Scientist: The starting design is a 67-residue minibinder: MLTEKELLEKARKKYEKKARKFYEKNKKKIGLTYEEFRDIFMMGFAQTAEQLLKKGQFTEDSFDYKF

Its target is an L,D-TPase catalytic domain-containing protein from Verrucomicrobiota: MVISLSRQRAFVYVGNRLAIDSPICSGKRTGMTPKGQFTILEKDLNHRSTIYGNFVDNLGRVVKAGVSTRIDSAPSGTHFVGAPMKRFLRMTLKGIGLHAGYLPGYPDSHGCIRLPADMATIIYNMVPLGTPVVVE

A model of the two together, with the target as the first chain:
């Protein structure tokens, strides 16, 4: 699999033959989505982020949105609810990977590679564990 | 009430239909035959379904993620 940050596209090959060409949304700032060579380390159909999400109250109301468990503490009477990352394909141990998400037409994530929902389904089923991923 | 087998076959039909629709929309760019594409895609479906069934986690919503 080849991820082009400059083109904001993902390309999946079977051998040397193109199988999928998908739009993506990568990290908002340079360096948020790491370049290099990776493999698919884990697949999780209904993953939730352990880092990024919201603090919610006991009624499920969002009290504080867009939080990071690395820098934010939960207000009294709230708990962390991780952002959904459906059809997750893990690239790094720290939680960078591909998943279904919203594509606004420009780079906007915290570092993960968002795919359109239909493309996330197609890619998730065609990409086994250990598939090489080149981010360029 | 649908049994696990009936839920599996319903999901299989949905996924096979999605594979065909995607292939027909994109076939000019795809370097595979439909049969090659379908077989790879449906293998991924079968593996995910098997894991969910083994864990007792297969429900009506397991494969209802928006197509």
């Amino acid at each position: 699999m080849v991820i082009s940050l400059s083109r904001q596209r993902a390309f999946v090959y079977v051998g040397n033959r193109l199988a999928i060409d998908s739009p993506i949304c990568s990290g908002k700032r340079t360096g948020m989505t790491p370049k290099g060579q990776f493999t698919i380390l884990e697949k999780d159909l209904n993953h939730r982020s352990t880092i990024y999400g919201n603090f919610v109250d006991n009624l499920g109301r969002v009290v504080k949105a867009g939080v990071s468990t690395r820098i934010d503490s939960a207000p009294s009477g709230t708990h962390f609810v991780g952002a959904p990352m459906k059809r997750f394909l893990r690239m790094t141990l720290k939680g960078i990977g591909l998943h279904a998400g919203y594509l606004p037409g420009y780079p906007d994530s915290h570092g993960c590679i968002r795919l359109p929902a239909d493309m996330a389904t197609i890619i998730y089923n065609m990409v086994p564990l250990g598939t090489p991923v080149v981010v360029e | 009430m649908l049994t696990e087998k009936e839920l599996l076959e319903k999901a299989r039909k949905k996924y096979e239909k999605k594979a065909r629709k995607f292939y027909e929309k994109n076939k000019k760019k795809i370097g595979l035959t439909y049969e090659e594409f379908r077989d790879i895609f449906m293998m991924g479906f079968a593996q995910t379904a098997e894991q969910l069934l083994k864990k007792g986690q297969f429900t009506e919503d397991s494969f209802d993620y928006k197509f």

How does it sit?

Colleague: Every structure and outcome here is computed, not measured. The binder's two helices meet a target helix spanning Ala117 to Met126. Binder Lys29 and Glu36 form salt bridges with Asp21 and Arg17 on neighboring target strands, while the binder's tail lies against Lys86, Arg87 and Ala100.

Scientist: What does Y15A/F41N/S62A do? Binder Tyr15 hydrogen-bonds to target Arg87 and touches Thr121, Phe41 rests on Ile122, Asn125 and Met126, and Ser62 grazes Leu45.

Colleague: The variant ranks higher and becomes the current lead. Ala15 has no lasting contact, Asn41 keeps target Asn125 and Met126, and Ala62 remains peripheral. Binder Phe37 now reaches Ile122. Smaller side chains may let the helices settle differently, but no single change can take the credit.

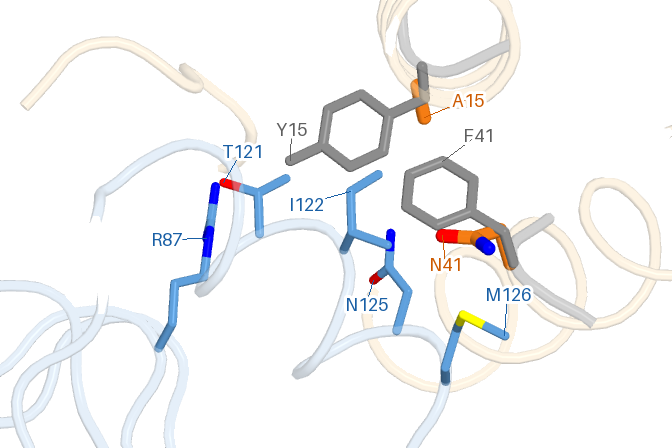
F41N and Y15A near target Arg87, Thr121, Ile122, Asn125 and Met126, with old side chains gray, new ones orange and target residues blue. In every panel, a dashed line is a polar contact in that particular model; only those that persist from model to model count as bonds in the text.

Scientist: And T48F? Binder Thr48 leans on target Leu45.

Colleague: That is expected to be a much weaker binder, with no reliable placement on the target. The ring may be too bulky for this spot.

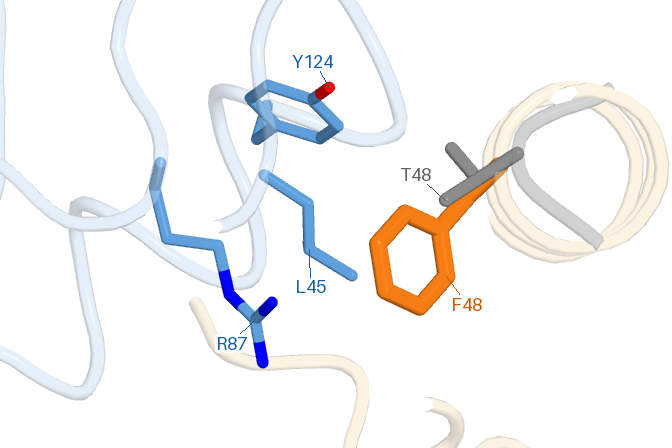
T48F laid onto the earlier pose, with target Leu45, Arg87 and Tyr124.

Scientist: What about F22L, where the first helix's Phe22 contacts target Met119 and Ile122?

Colleague: The modelled interface improves, so the change stays. Leu22 fits against target Asp118, Thr121 and Ile122, while binder Asn26 gains a hydrogen bond to Asp118 and contact with Met119. Binder Lys29 forms a backbone hydrogen bond with Asp21 and leaves the like-charged Arg9. The smaller side chain probably lets this helix seat better.

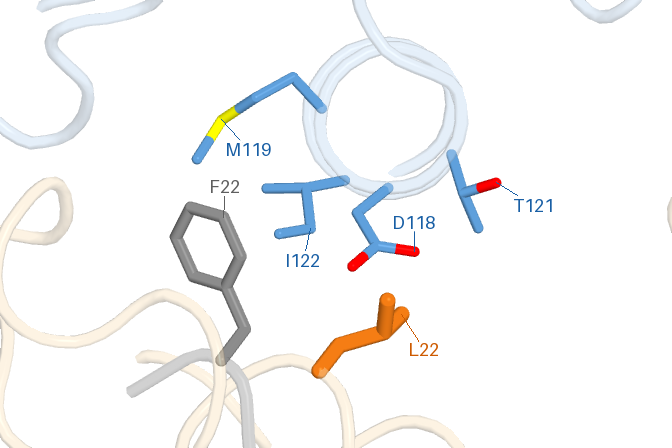
F22L with target Asp118, Met119, Thr121 and Ile122.

Scientist: Take K29N/I40Q/N41A. Besides that backbone bond, binder Lys29 touches target Met119; Ile40 covers Met126, and Asn41 hydrogen-bonds to Asn125.

Colleague: Together they are predicted to destabilize the complex greatly. Asn29 keeps both contacts, but Gln40 and Ala41 only skim the target. Lost packing and a lost hydrogen bond are plausible causes, though the changes aren't separated.

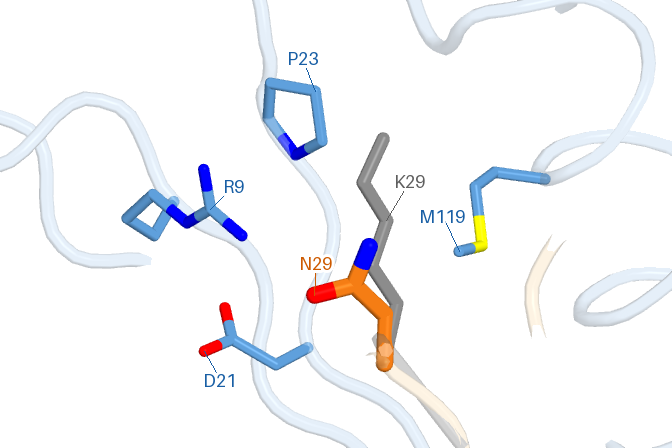
K29N with target Arg9, Asp21, Pro23 and Met119.

Scientist: How does K25R fare? Binder Lys25 lies against target Asp118 in a salt bridge.

Colleague: It is predicted to be harmless, without a gain, so Lys25 stays. Arginine keeps the bridge, suggesting either positive side chain serves.

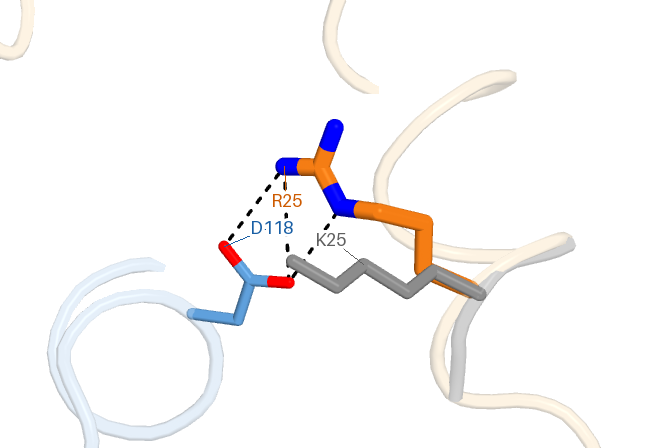
K25R with target Asp118.

Scientist: And I40A alone, where binder Ile40 meets target Met126?

Colleague: It ranks lower. Ala40 still touches Met126, but binder Thr48 loses target Leu45. A methyl group probably gives the second helix less hydrophobic support than isoleucine does.

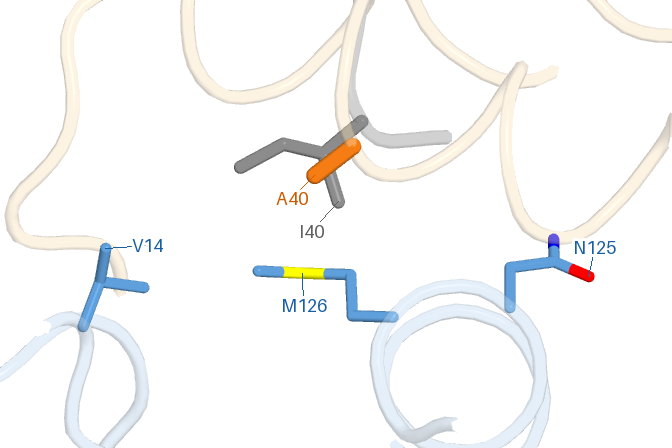
I40A with target Val14, Asn125 and Met126.

Scientist: In the tail, Asp64 only brushes target Arg87. What happens with D64N?

Colleague: This is expected to be a much stronger binder, and it becomes the current lead. Asn64 gains a hydrogen bond involving backbone with Arg87, and binder Ala62 gains one with target Asn46. Binder Tyr65 moves from Lys86 to Thr121. Removing a negative charge near arginine might seem costly, but the aspartate had no salt bridge there, and the neutral amide may help the tail lie against the target.

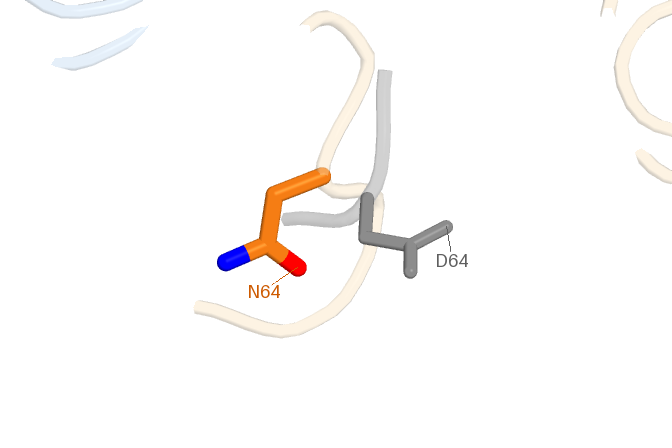
D64N, with no target residue close enough to be drawn.

Scientist: Consider L22Y/L32F/I40V. Binder Leu22 sits on the target helix, Leu32 on Ala19, and Ile40 on Val14 and Met126.

Colleague: The combination is predicted to be very harmful, leaving no dependable binding arrangement. Two new rings could crowd the interface while valine reduces packing, but the blame can't be divided.

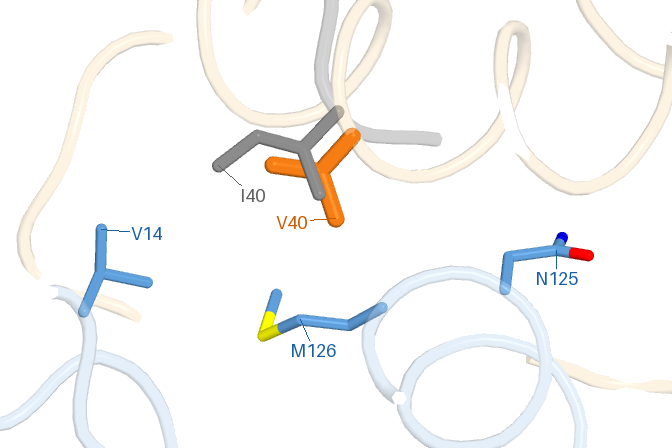
I40V laid onto the earlier pose, with target Val14, Asn125 and Met126.

Scientist: What of Y65W, with binder Tyr65 now on target Thr121?

Colleague: The modelled interface deteriorates sharply. Trp65 lies instead against target Lys86, Ala100 and Ala117, and the tail's bonds to Asn46 and Arg87 disappear. The larger ring seems to find its contacts by displacing the tail.

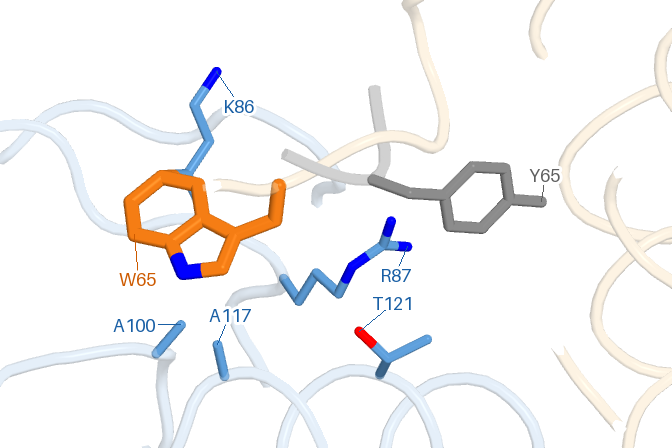
Y65W with target Lys86, Arg87, Ala100, Ala117 and Thr121.

Scientist: Suppose L22F restores the ring where binder Leu22 touches target Asp118, Thr121 and Ile122.

Colleague: That ranks far lower. Phe22 trades Thr121 for Met119, and binder Asn26 loses both its contacts. Binder Lys29 swaps its backbone bond with Asp21 for a salt bridge and again approaches target Arg9. This largely reverses the earlier rearrangement, supporting the idea that leucine seats the helix better.

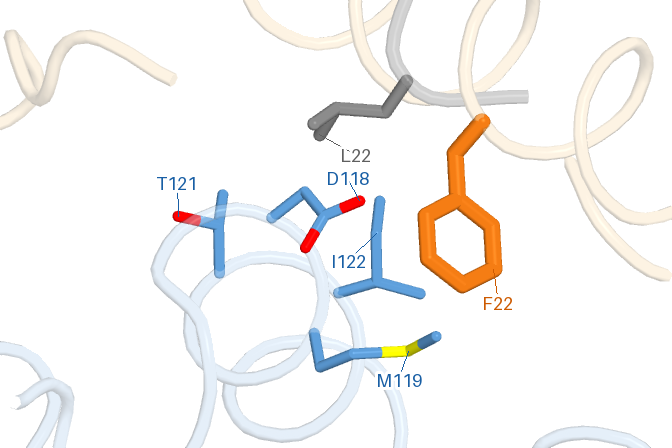
L22F with target Asp118, Met119, Thr121 and Ile122.

Scientist: N41F also restores a starting residue. Binder Asn41 touches target Asn125 and hydrogen-bonds to it.

Colleague: The change is predicted to stabilize the complex and is carried forward. Phe41 spreads across target Thr121, Ile122 and Asn125, with a backbone-mediated hydrogen bond to Asn125. Broader nonpolar coverage is the likely benefit. So asparagine may have been just a passenger in the first variant, although its surroundings have changed since.

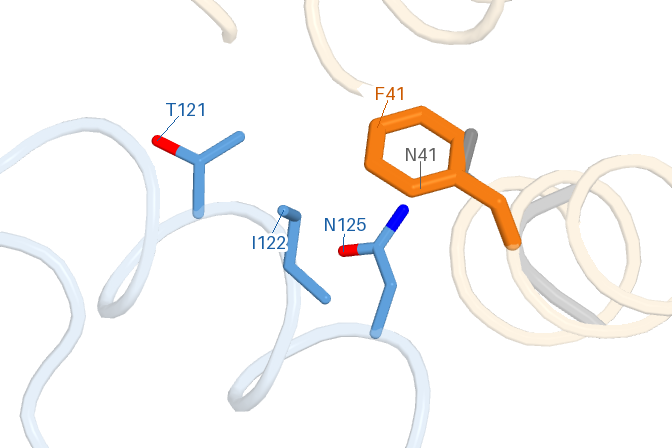
N41F with target Thr121, Ile122 and Asn125.

Scientist: How about Y65N, replacing the binder ring that rests on target Thr121?

Colleague: It is expected to be a far weaker binder. Asn65 holds no stable contact. Binder Lys66 gains a hydrogen bond with Arg87, but the bonds to target Asn125 and Asn46 go, as does binder Phe63's contact with Leu45. With tryptophan also disfavored, tyrosine's particular size and shape seem to position the tail.

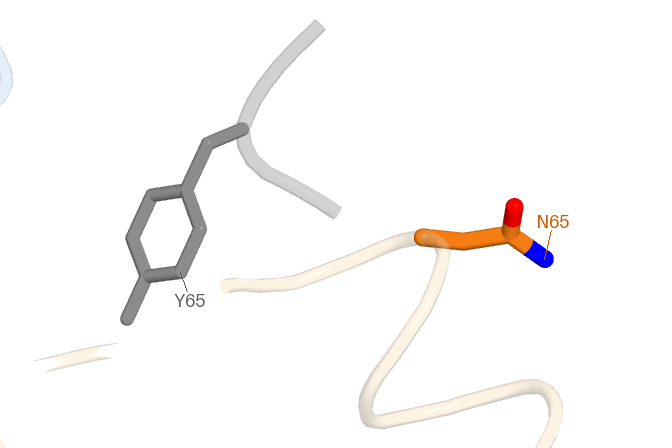
Y65N with the old binder laid onto the new pose and no target residue close enough to be drawn.

Scientist: Then L22F/F45L/Y65F? Binder Leu22 and Tyr65 both contact the target helix, while Phe45 hardly reaches Asn125.

Colleague: The variant ranks much lower and has no trustworthy docked position. Phe22 was already costly alone and may suffice to explain this, so we learn little about the other changes.

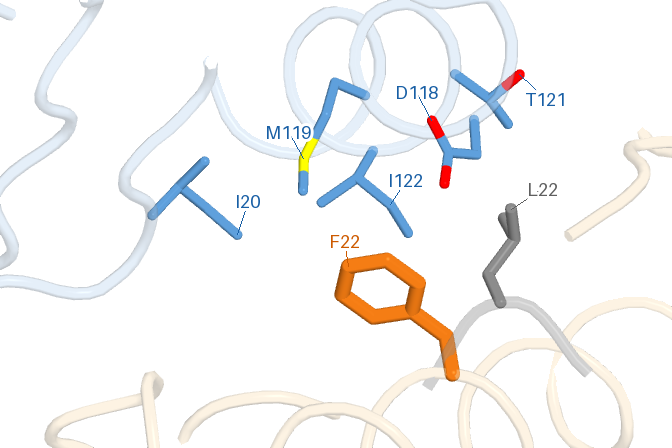
L22F with target Ile20, Asp118, Met119, Thr121 and Ile122.

Scientist: What about K25P/E36A/F41L? Binder Lys25 and Glu36 pair with target Asp118 and Arg17, and Phe41 covers Thr121, Ile122 and Asn125.

Colleague: These are predicted to destabilize the complex severely. Both salt bridges vanish, Leu41 touches Ile122 and Met126, and the tail loses its bonds to Asn46 and Arg87. Proline may also distort the first helix. Any of these could contribute.

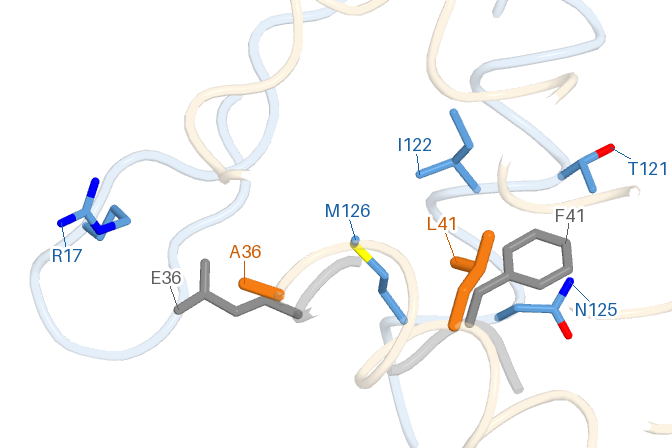
F41L and E36A with target Arg17, Thr121, Ile122, Asn125 and Met126.

Scientist: And T48P, at the second helix's contact with target Leu45?

Colleague: The modelled interface deteriorates badly. Pro48 makes no persistent contact, binder Phe63 also leaves Leu45, and the bonds to target Asn125 and Asn46 are lost. Proline lacks the backbone NH that helices rely on, so it probably disturbs this helix and the tail beyond.

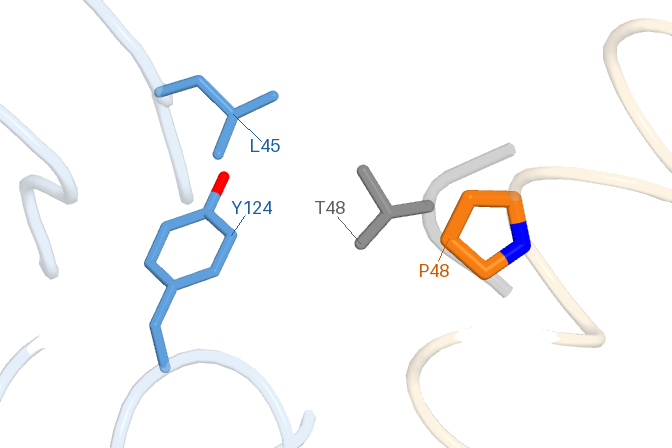
T48P with target Leu45 and Tyr124.

Scientist: Does K29L matter? Binder Lys29 has its backbone bond with target Asp21 and lies against Met119.

Colleague: It ranks about level with the current lead, which keeps lysine. Leu29 preserves both contacts, suggesting that backbone and aliphatic carbons matter more here than charge.

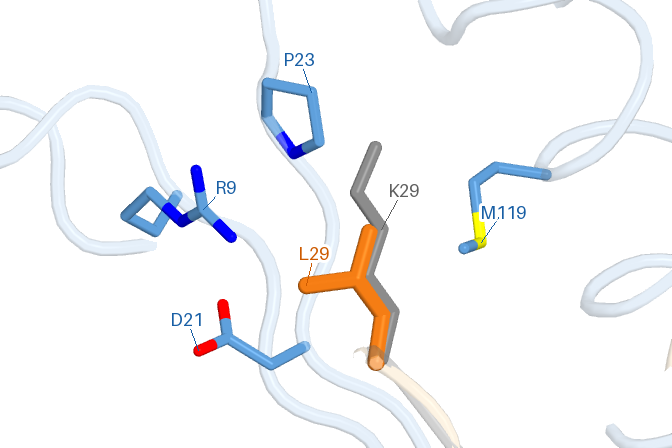
K29L with target Arg9, Asp21, Pro23 and Met119.

Scientist: And A62S, where binder Ala62 has the backbone-mediated bond with target Asn46?

Colleague: It is predicted to be harmless but no help, so alanine stays. Ser62 makes the same bond, and its hydroxyl apparently adds little.

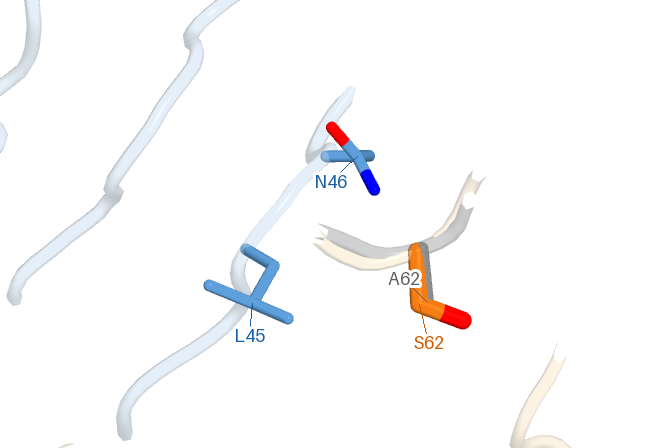
A62S with target Leu45 and Asn46.

Scientist: Which design comes out best overall?

Colleague: The one carrying Y15A/F22L/S62A/D64N, with Phe41 restored. It has a confidently predicted interface and is expected to be a much stronger binder than the start: MLTEKELLEKARKKAEKKARKLYEKNKKKIGLTYEEFRDIFMMGFAQTAEQLLKKGQFTEDAFNYKF

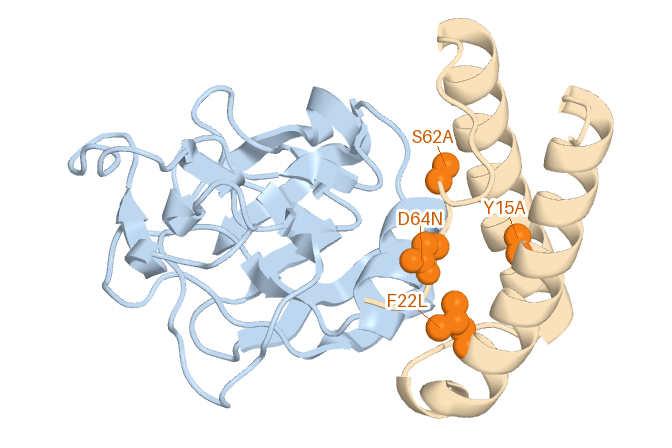
The whole final complex, with the target pale blue, the binder pale orange and side chains that differ from the start as orange spheres.

Scientist: What does this target want from a binder?

Colleague: The predictions favor well-fitted hydrophobic cover for its helix: binder Leu22 against Asp118, Thr121 and Ile122, Phe41 across Thr121, Ile122 and Asn125, and Ile40 on Met126 and Val14. Compact Thr48 suits target Leu45. In the tail they favor neutral Asn64 beside target Arg87 and Tyr65 on Thr121.

The best design also pairs a positive residue at binder position 25 with target Asp118, and Glu36 with Arg17, though neither bridge is removed on its own. Binder position 29 accepts lysine or leucine, and 62 alanine or serine. The predictions argue against phenylalanine at 22, alanine at 40, phenylalanine or proline at 48, aspartate at 64, and tryptophan or asparagine at 65.